Designing a minibinder against a Moorena SPOR domain

The surface to be covered belongs to a SPOR domain-containing protein from an unclassified Moorena. It is made mostly of strands and loops, and it offers aromatic rings, exposed backbone and positively charged side chains.

Target sequence: MPKQQVVTGHKTTAPPPSQSTKINYYVILDDGSSSGLAKARKIVPGAFLGRFPQGMRIQMGAFRNEAKANALANQLRQQGMSVSIYIP

Starting binder, 71 residues: SLKERKIAEIIEEATDIAVDMLRQGILEDKYLDLLARQTVKYEADDKGLADLSEKEIDEAVKEVLRRVAAN

Modelled complex:
């Protein structure tokens, strides 16, 4: 009886159709109020209000590097802020 | 030069972030300059270019804004 041929598990696929697999990390506060923005700007002068899926939130930074986003988020949390990282 | 290559990377990364935020409706146009400056500074720090002058930052932001407008 002929043996079952083994189908190899490796696959050489065509290149991905896009080079846009990059991920963005947005460090946001749970607060979206004007008083929260004023407080946030004392720490991050470039903070601004953005419309995120969760609602209006204060954006503190945008990164291509998850470790950098986590570092900022942890710093802000140690200062008593309620912080999330949004990944689109 | 190495510095010029790093600045080009900073501009590309900052442009990509700004375009993404605009496409998702997160970023209002009035905050585009602010976002561009924020991301240029964060990316410069990440790449070890903490010594960029304000003029160099201004020129990088100008190029980011130009590329965003071309998208």
């Amino acid at each position: 009886m002929p043996k079952q041929q083994v189908v190899t598990g490796h696959k050489t696929t065509a290149p991905p159709p896009s080079q846009s697999t990059k991920i963005n990390y947005y460090v946001i506060l749970d607060d979206g109020s004007s008083s929260g923005l004023a407080k946030a700007r004392k720490i991050v002068p470039g903070a601004f209000l953005g419309r995120f899926p969760q609602g209006m939130r204060i954006q503190m930074g945008a990164f291509r590097n998850e470790a950098k986003a986590n570092a900022l988020a942890n710093q802000l949390r140690q200062q008593g802020m309620s912080v999330s990282i949004y990944i689109p | 030069s190495l510095k010029e290559r790093k600045i080009a990377e900073i501009i590309e990364e900052a442009t990509d972030i700004a375009v993404d935020m605009l496409r998702q409706g997160i970023l209002e146009d009035k905050y585009l300059d602010l976002l561009a400056r924020q991301t240029v500074k964060y990316e410069a720090d990440d790449k070890g270019l903490a010594d960029l002058s304000e003029k160099e930052i201004d020129e990088a932001v100008k190029e980011v804004l130009r590329r965003v407008a071309a998208n």

The binder's first helix runs from target Arg64 toward target Tyr26, and the following loop meets target Arg51 and Phe52. Its second helix returns across target Phe48, Gln59, Met60 and Gly61 to Lys68. Structures and outcomes here are computed, so read every effect on binding as a prediction. Each trial makes substitutions in the parent, the best binder so far.

1. Ile17Ala shortens a first-helix side chain that rests on target Ala62, Phe63 and Arg64. The variant comes out far behind in the prediction. It has no reliable placement on the target, probably because a methyl group cannot fill the space that isoleucine occupies.

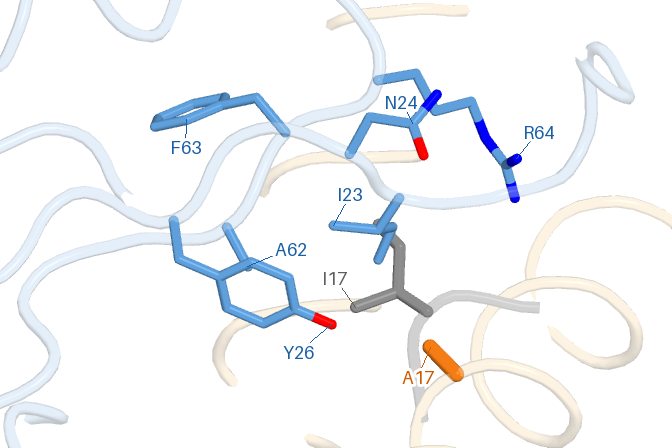
Ile17Ala beside target Ala62, Phe63 and Arg64, with the old side chain gray, the new one orange and target residues blue. Only one of the repeated predictions is pictured each time, with dashes for its possible hydrogen bonds; the text follows the consensus of the predictions, so the two can differ.

2. Glu54Lys reverses a charge in the third helix, where glutamate has no lasting contact with the target. Computed binding goes up, and this variant becomes the parent. Lysine makes no lasting contact either, so the contacts do not explain the gain.

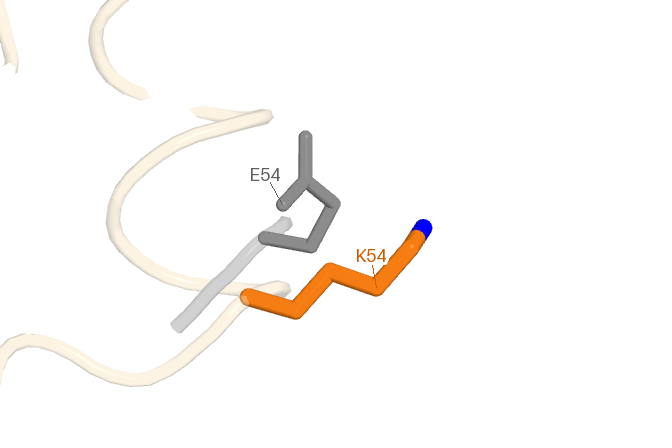
Glu54Lys, with no target residue near enough to draw.

3. Leu27Met/Gln38Ile changes a loop leucine lying on target Phe48 and a second-helix glutamine. That glutamine touches target Gly61 and hydrogen-bonds to target Gln59 and the backbone of Gly46 and Met60. The pair is predicted to weaken binding greatly, leaving no dependable bound arrangement. Isoleucine's side chain cannot make those bonds, a plausible cause, though neither substitution is tested alone.

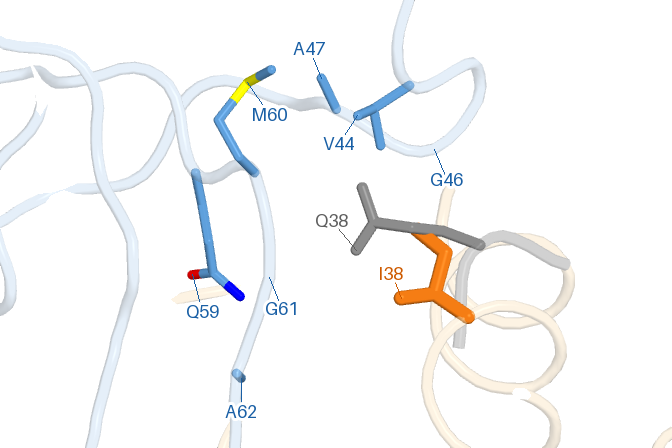
Gln38Ile among target Gly46, Gln59, Met60 and Gly61.

4. Gln38Met replaces only that hydrogen-bonding glutamine, with a side chain of similar length. Computed binding goes down sharply. Methionine still lies against target Met60 and Gly61, but the position's hydrogen bonds vanish, as does one from binder Asp20 to target Tyr26. Filling this space is apparently not enough without a polar partner for the target's backbone.

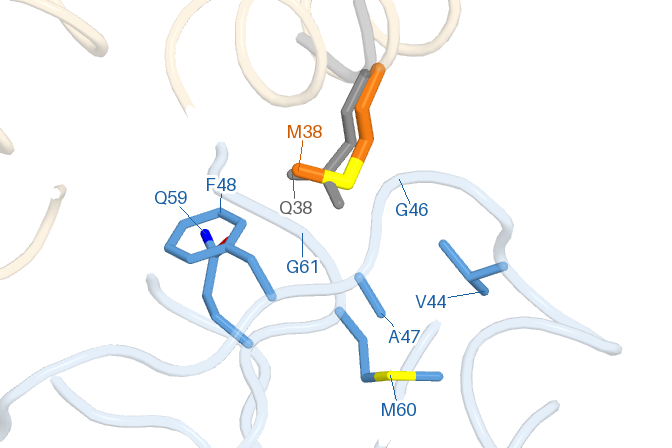
Gln38Met near target Gly46, Gln59, Met60 and Gly61.

5. Thr39Tyr enlarges a second-helix residue that just grazes target Ala62. The prediction puts it far behind the parent. Tyrosine does settle against that alanine, but binder Ile17 trades target Phe63 for target Tyr26, and binder Tyr42 leaves target Gly61. The ring seems to gain its contact by displacing its neighbors.

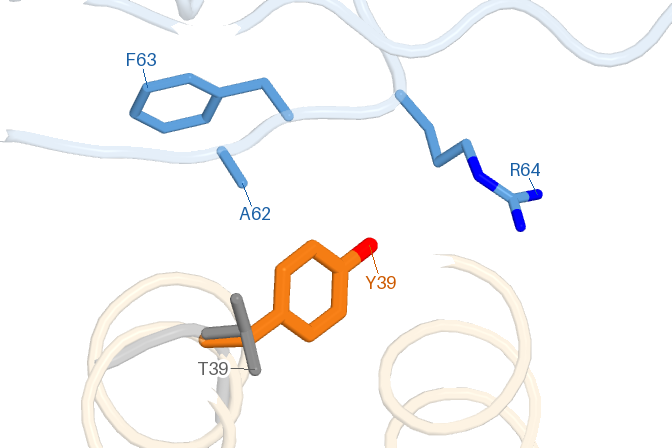
Thr39Tyr beside target Ala62, Phe63 and Arg64.

6. Asp29Glu/Gln38Lys alters a second-helix aspartate with no regular target partner, along with the glutamine bonded to the target's backbone. Predicted binding is much weaker, and the complex becomes uncertain. Lysine can donate hydrogen bonds but cannot accept them, and its charge is costly to bury. That may explain the loss, although Asp29Glu could contribute.

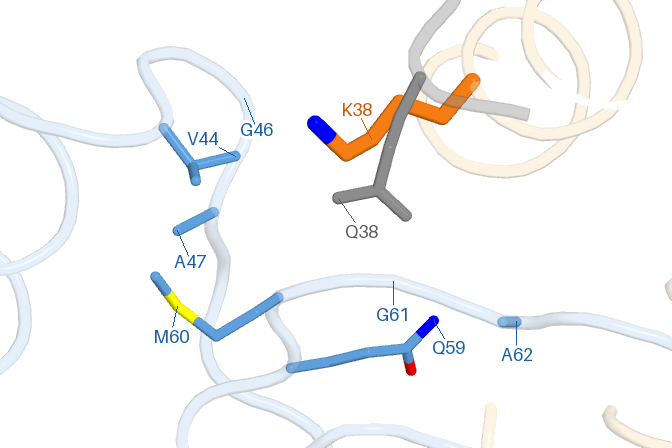
Gln38Lys among target Gly46, Gln59 and Met60.

7. Tyr31Asn puts a small amide in place of a second-helix ring that leans on target Phe48. It comes out far ahead in the prediction and is carried forward. Asparagine keeps that contact while the first helix adjusts: binder Ile17 gains packing and a backbone hydrogen bond with target Asn24, and binder Asp20 trades its bond to Asn24 for a salt bridge with target Arg64. Binder Asp16 loses its bridges to target Lys22 and Arg64. The smaller residue may let the whole binder seat better.

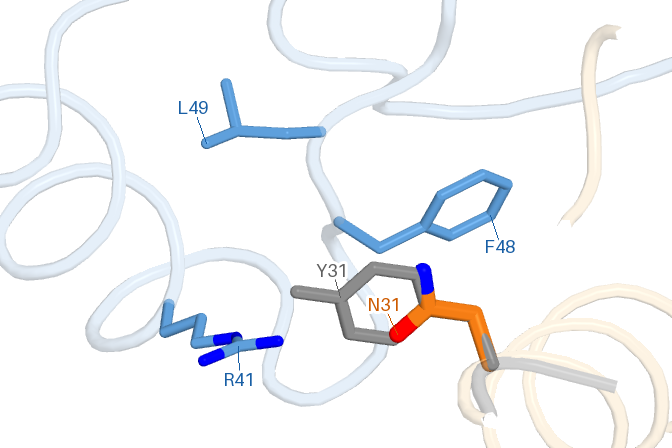
Tyr31Asn near target Arg41, Phe48 and Leu49.

8. Glu12Lys/Glu13Val replaces adjacent first-helix acids, of which only Glu13 steadily touches the target, at Arg64. The pair is predicted to strengthen binding, and both substitutions join the parent. Lys12 finds no steady partner and Val13 only brushes the arginine. Binder Asp16 regains its bridge to target Arg64, Asp20 replaces Ile17 at target Asn24, and Gln38 meets target Gly61. Less crowding of negative charge may help the remaining acids, but neither substitution can be credited alone.

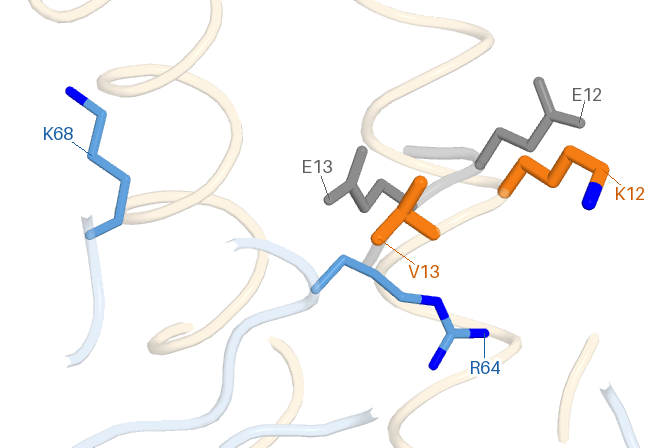
Glu12Lys/Glu13Val with target Arg64 and Lys68.

9. Leu34Phe/Asp46Val changes second-helix residues lying against target Gly46 and Lys68, respectively. Computed binding falls steeply, with no trustworthy placement for the binder. The ring may crowd the target's loop, or valine may forfeit an attraction to the lysine; this trial cannot separate them.

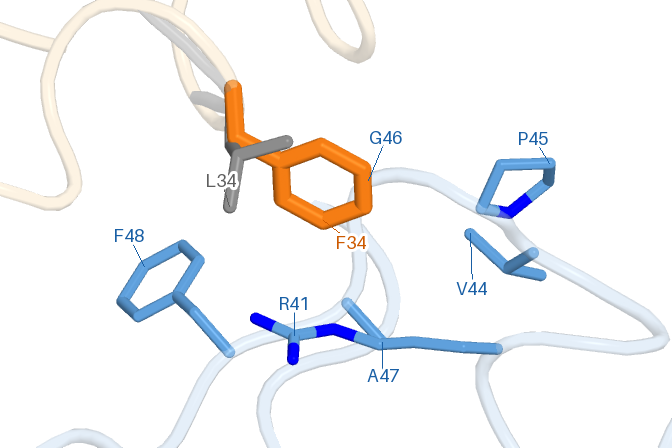
Leu34Phe laid onto the parent's pose, near target Pro45, Gly46 and Phe48.

10. Asp45Tyr replaces a second-helix acid in glancing contact with target Lys68. The variant comes out about level in the prediction, so the parent stays. Tyrosine forms no persistent contact, suggesting that this position contributes little.

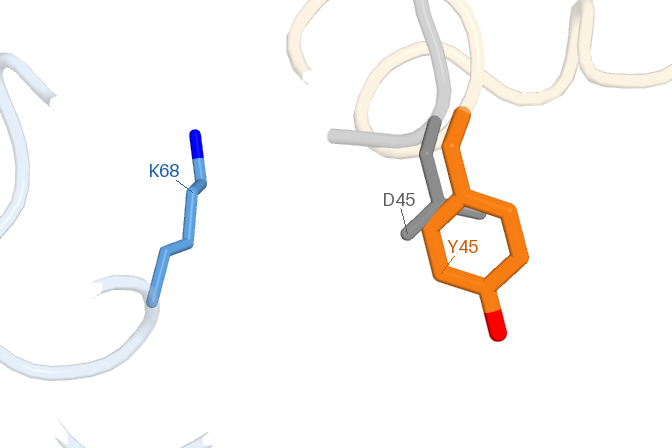
Asp45Tyr beside target Lys68.

11. Leu35Glu/Glu43Arg changes a second-helix leucine resting on target Phe48 and a glutamate that scarcely reaches target Arg64. This pair finishes far behind in the prediction, without a well-defined complex. Likely costs are a charge pressed against the nonpolar ring and repulsion between the arginines, in unknown proportion.

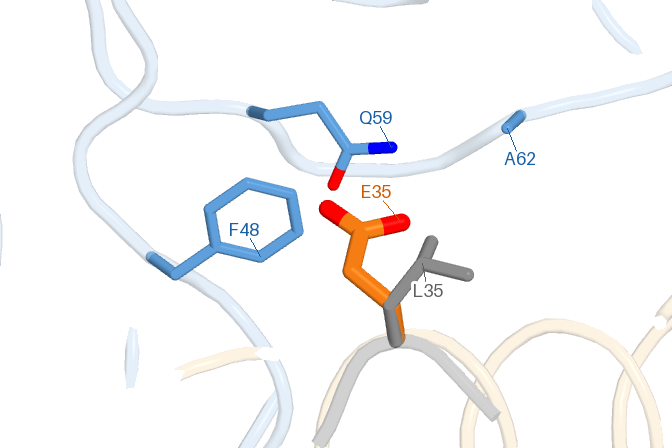
Leu35Glu laid onto the parent's pose, near target Phe48, Gln59 and Ala62.

12. Asp16Glu lengthens a first-helix acid that forms a salt bridge with target Arg64. Computed binding hardly moves, and aspartate is retained. Glutamate bridges to target Lys22 as well as Arg64, while binder Gln38 loses touch with target Gly61. An extra salt bridge may be worth little where water competes for the charges.

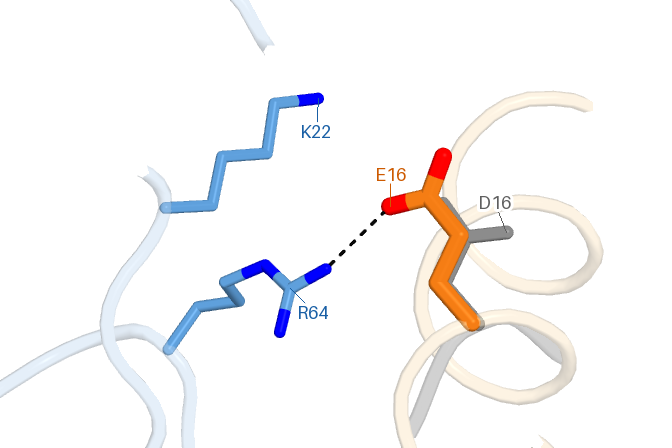
Asp16Glu with target Lys22 and Arg64.

13. Ile26Tyr enlarges a loop residue that contacts target Tyr26 and Phe52 and shares a backbone hydrogen bond with target Arg51. Predicted binding is essentially unchanged, and the parent stands. The new tyrosine keeps those interactions, adds packing against target Arg51, Pro53, Tyr86 and Pro88, and hydrogen-bonds to Tyr86. Shifts elsewhere may offset this, since binder Asp16 and Asp20 lose their bonds to target Arg64 and Asn24, respectively.

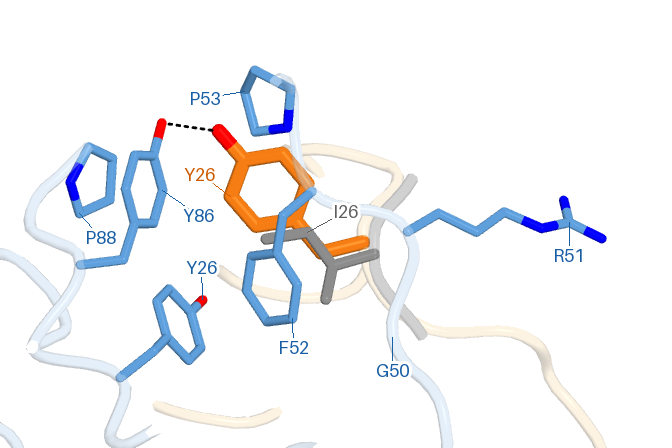
Binder Ile26Tyr among target Tyr26, Arg51, Phe52, Pro53, Tyr86 and Pro88.

14. Ile17Trp places a bulky ring where isoleucine meets target Ala62, Phe63 and Arg64. It is predicted to weaken binding severely, and no convincing complex emerges. Taken with the alanine variant, this suggests a site that needs a particular size and shape.

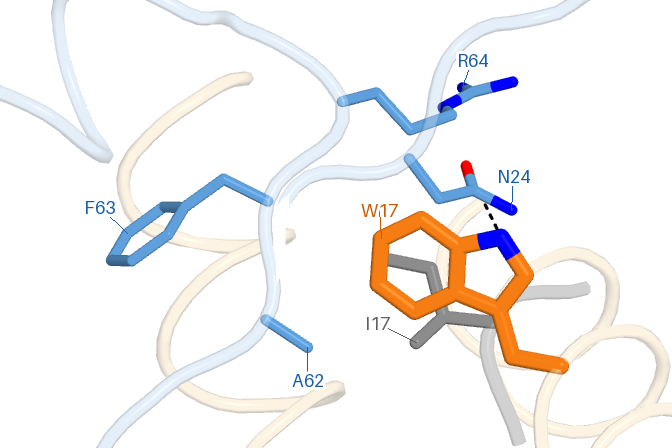
Ile17Trp beside target Asn24, Ala62, Phe63 and Arg64.

15. Leu35Val/Glu43Lys shortens the leucine on target Phe48 and reverses the charge skimming target Arg64. Computed binding drops a long way, and the binder's position is unresolved. Valine may fall short of the ring, but this trial and trial 11 both put a positive charge at binder position 43, so either site could be responsible.

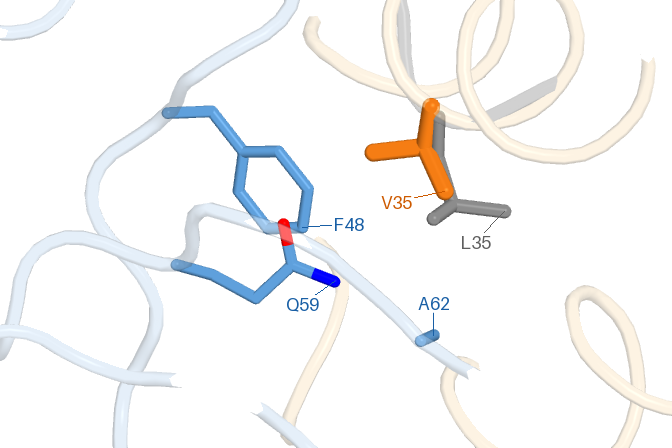
Leu35Val laid onto the parent's pose, near target Phe48, Gln59 and Ala62.

16. Asp46Leu removes only the acid lying against target Lys68. The variant lands far behind in the prediction and lacks a reliable bound orientation. Leucine is roughly similar in shape but nonpolar, so lost polarity or charge is a likely cause, which also fits trial 9.

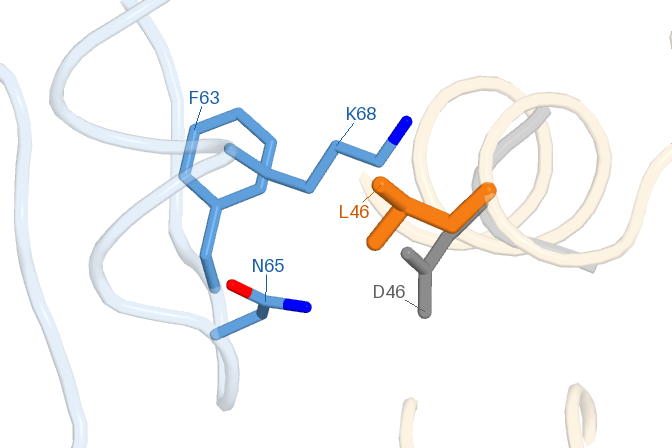
Asp46Leu laid onto the parent's pose, near target Phe63, Asn65 and Lys68.

17. Met21Trp replaces a flexible first-helix side chain nestled against target Tyr26 and Gln59. Binding is predicted to weaken greatly, and the modeled placement cannot be trusted. The rigid indole is probably too large for a space that methionine can bend into.

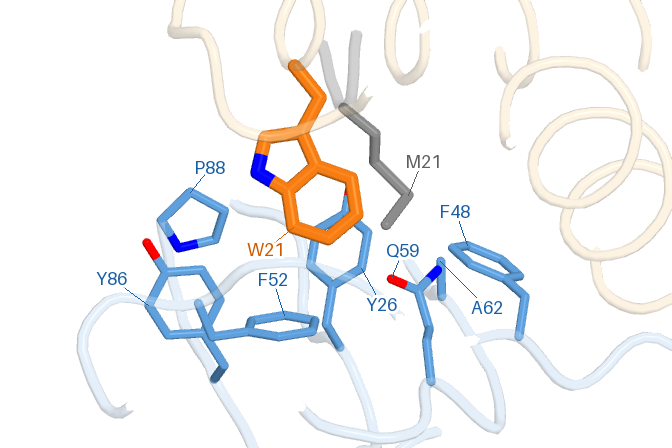
Met21Trp among target Tyr26, Phe48, Phe52 and Gln59.

18. Asn31Tyr/Asp33Glu restores the ring where asparagine touches target Phe48 and lengthens a second-helix acid with no steady target partner. Computed binding goes down, so the parent is kept. Tyrosine still meets Phe48, and binder Asp45 gains a bridge to target Lys68, but binder Asp16, Ile17 and Asp20 all lose interactions with target Arg64. Trial 7 points to the tyrosine as the likely cause, though Asp33Glu is not tested alone.

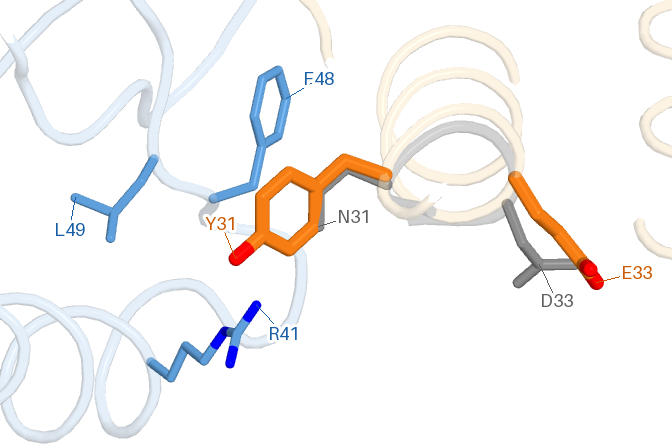
Asn31Tyr/Asp33Glu near target Arg41, Phe48 and Leu49.

The best design carries Glu12Lys/Glu13Val/Tyr31Asn/Glu54Lys. It comes out far ahead of the starting binder in the prediction, with a confidently modeled interface.

Final sequence: SLKERKIAEIIKVATDIAVDMLRQGILEDKNLDLLARQTVKYEADDKGLADLSKKEIDEAVKEVLRRVAAN

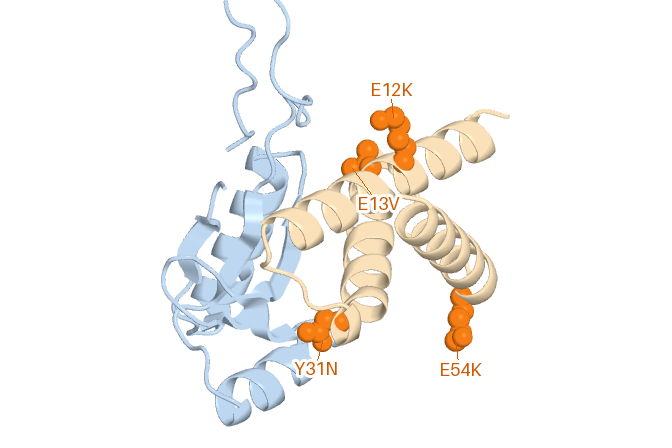
The final complex, with the target pale blue, the binder pale orange and the side chains of Glu12Lys/Glu13Val/Tyr31Asn/Glu54Lys as orange spheres.

The predictions favor medium-sized nonpolar side chains on this surface: binder Ile17 against target Ala62, Phe63 and Arg64, and binder Met21 against target Tyr26 and Gln59. Binder leucines 27, 34 and 35 cover target Phe48 and Gly46, though each is changed only alongside another residue. Binder position 38 favors glutamine, whose amide bonds to the target's exposed backbone. Binder Tyr42 also bonds to that backbone but is never varied.

Around this center, the predictions favor asparagine over tyrosine at binder position 31 and aspartate at 46 beside target Lys68, while the binder's acids at 16 and 20 pair with target Arg64. They disfavor large rings at binder positions 17, 21 and 39, alanine at 17, and nonpolar replacements at 38 or 46. A positive charge at 43 is suspect as well. Added contacts, as at binder positions 16 and 26, need not improve predicted binding, so each substitution is best judged by what happens across the whole interface.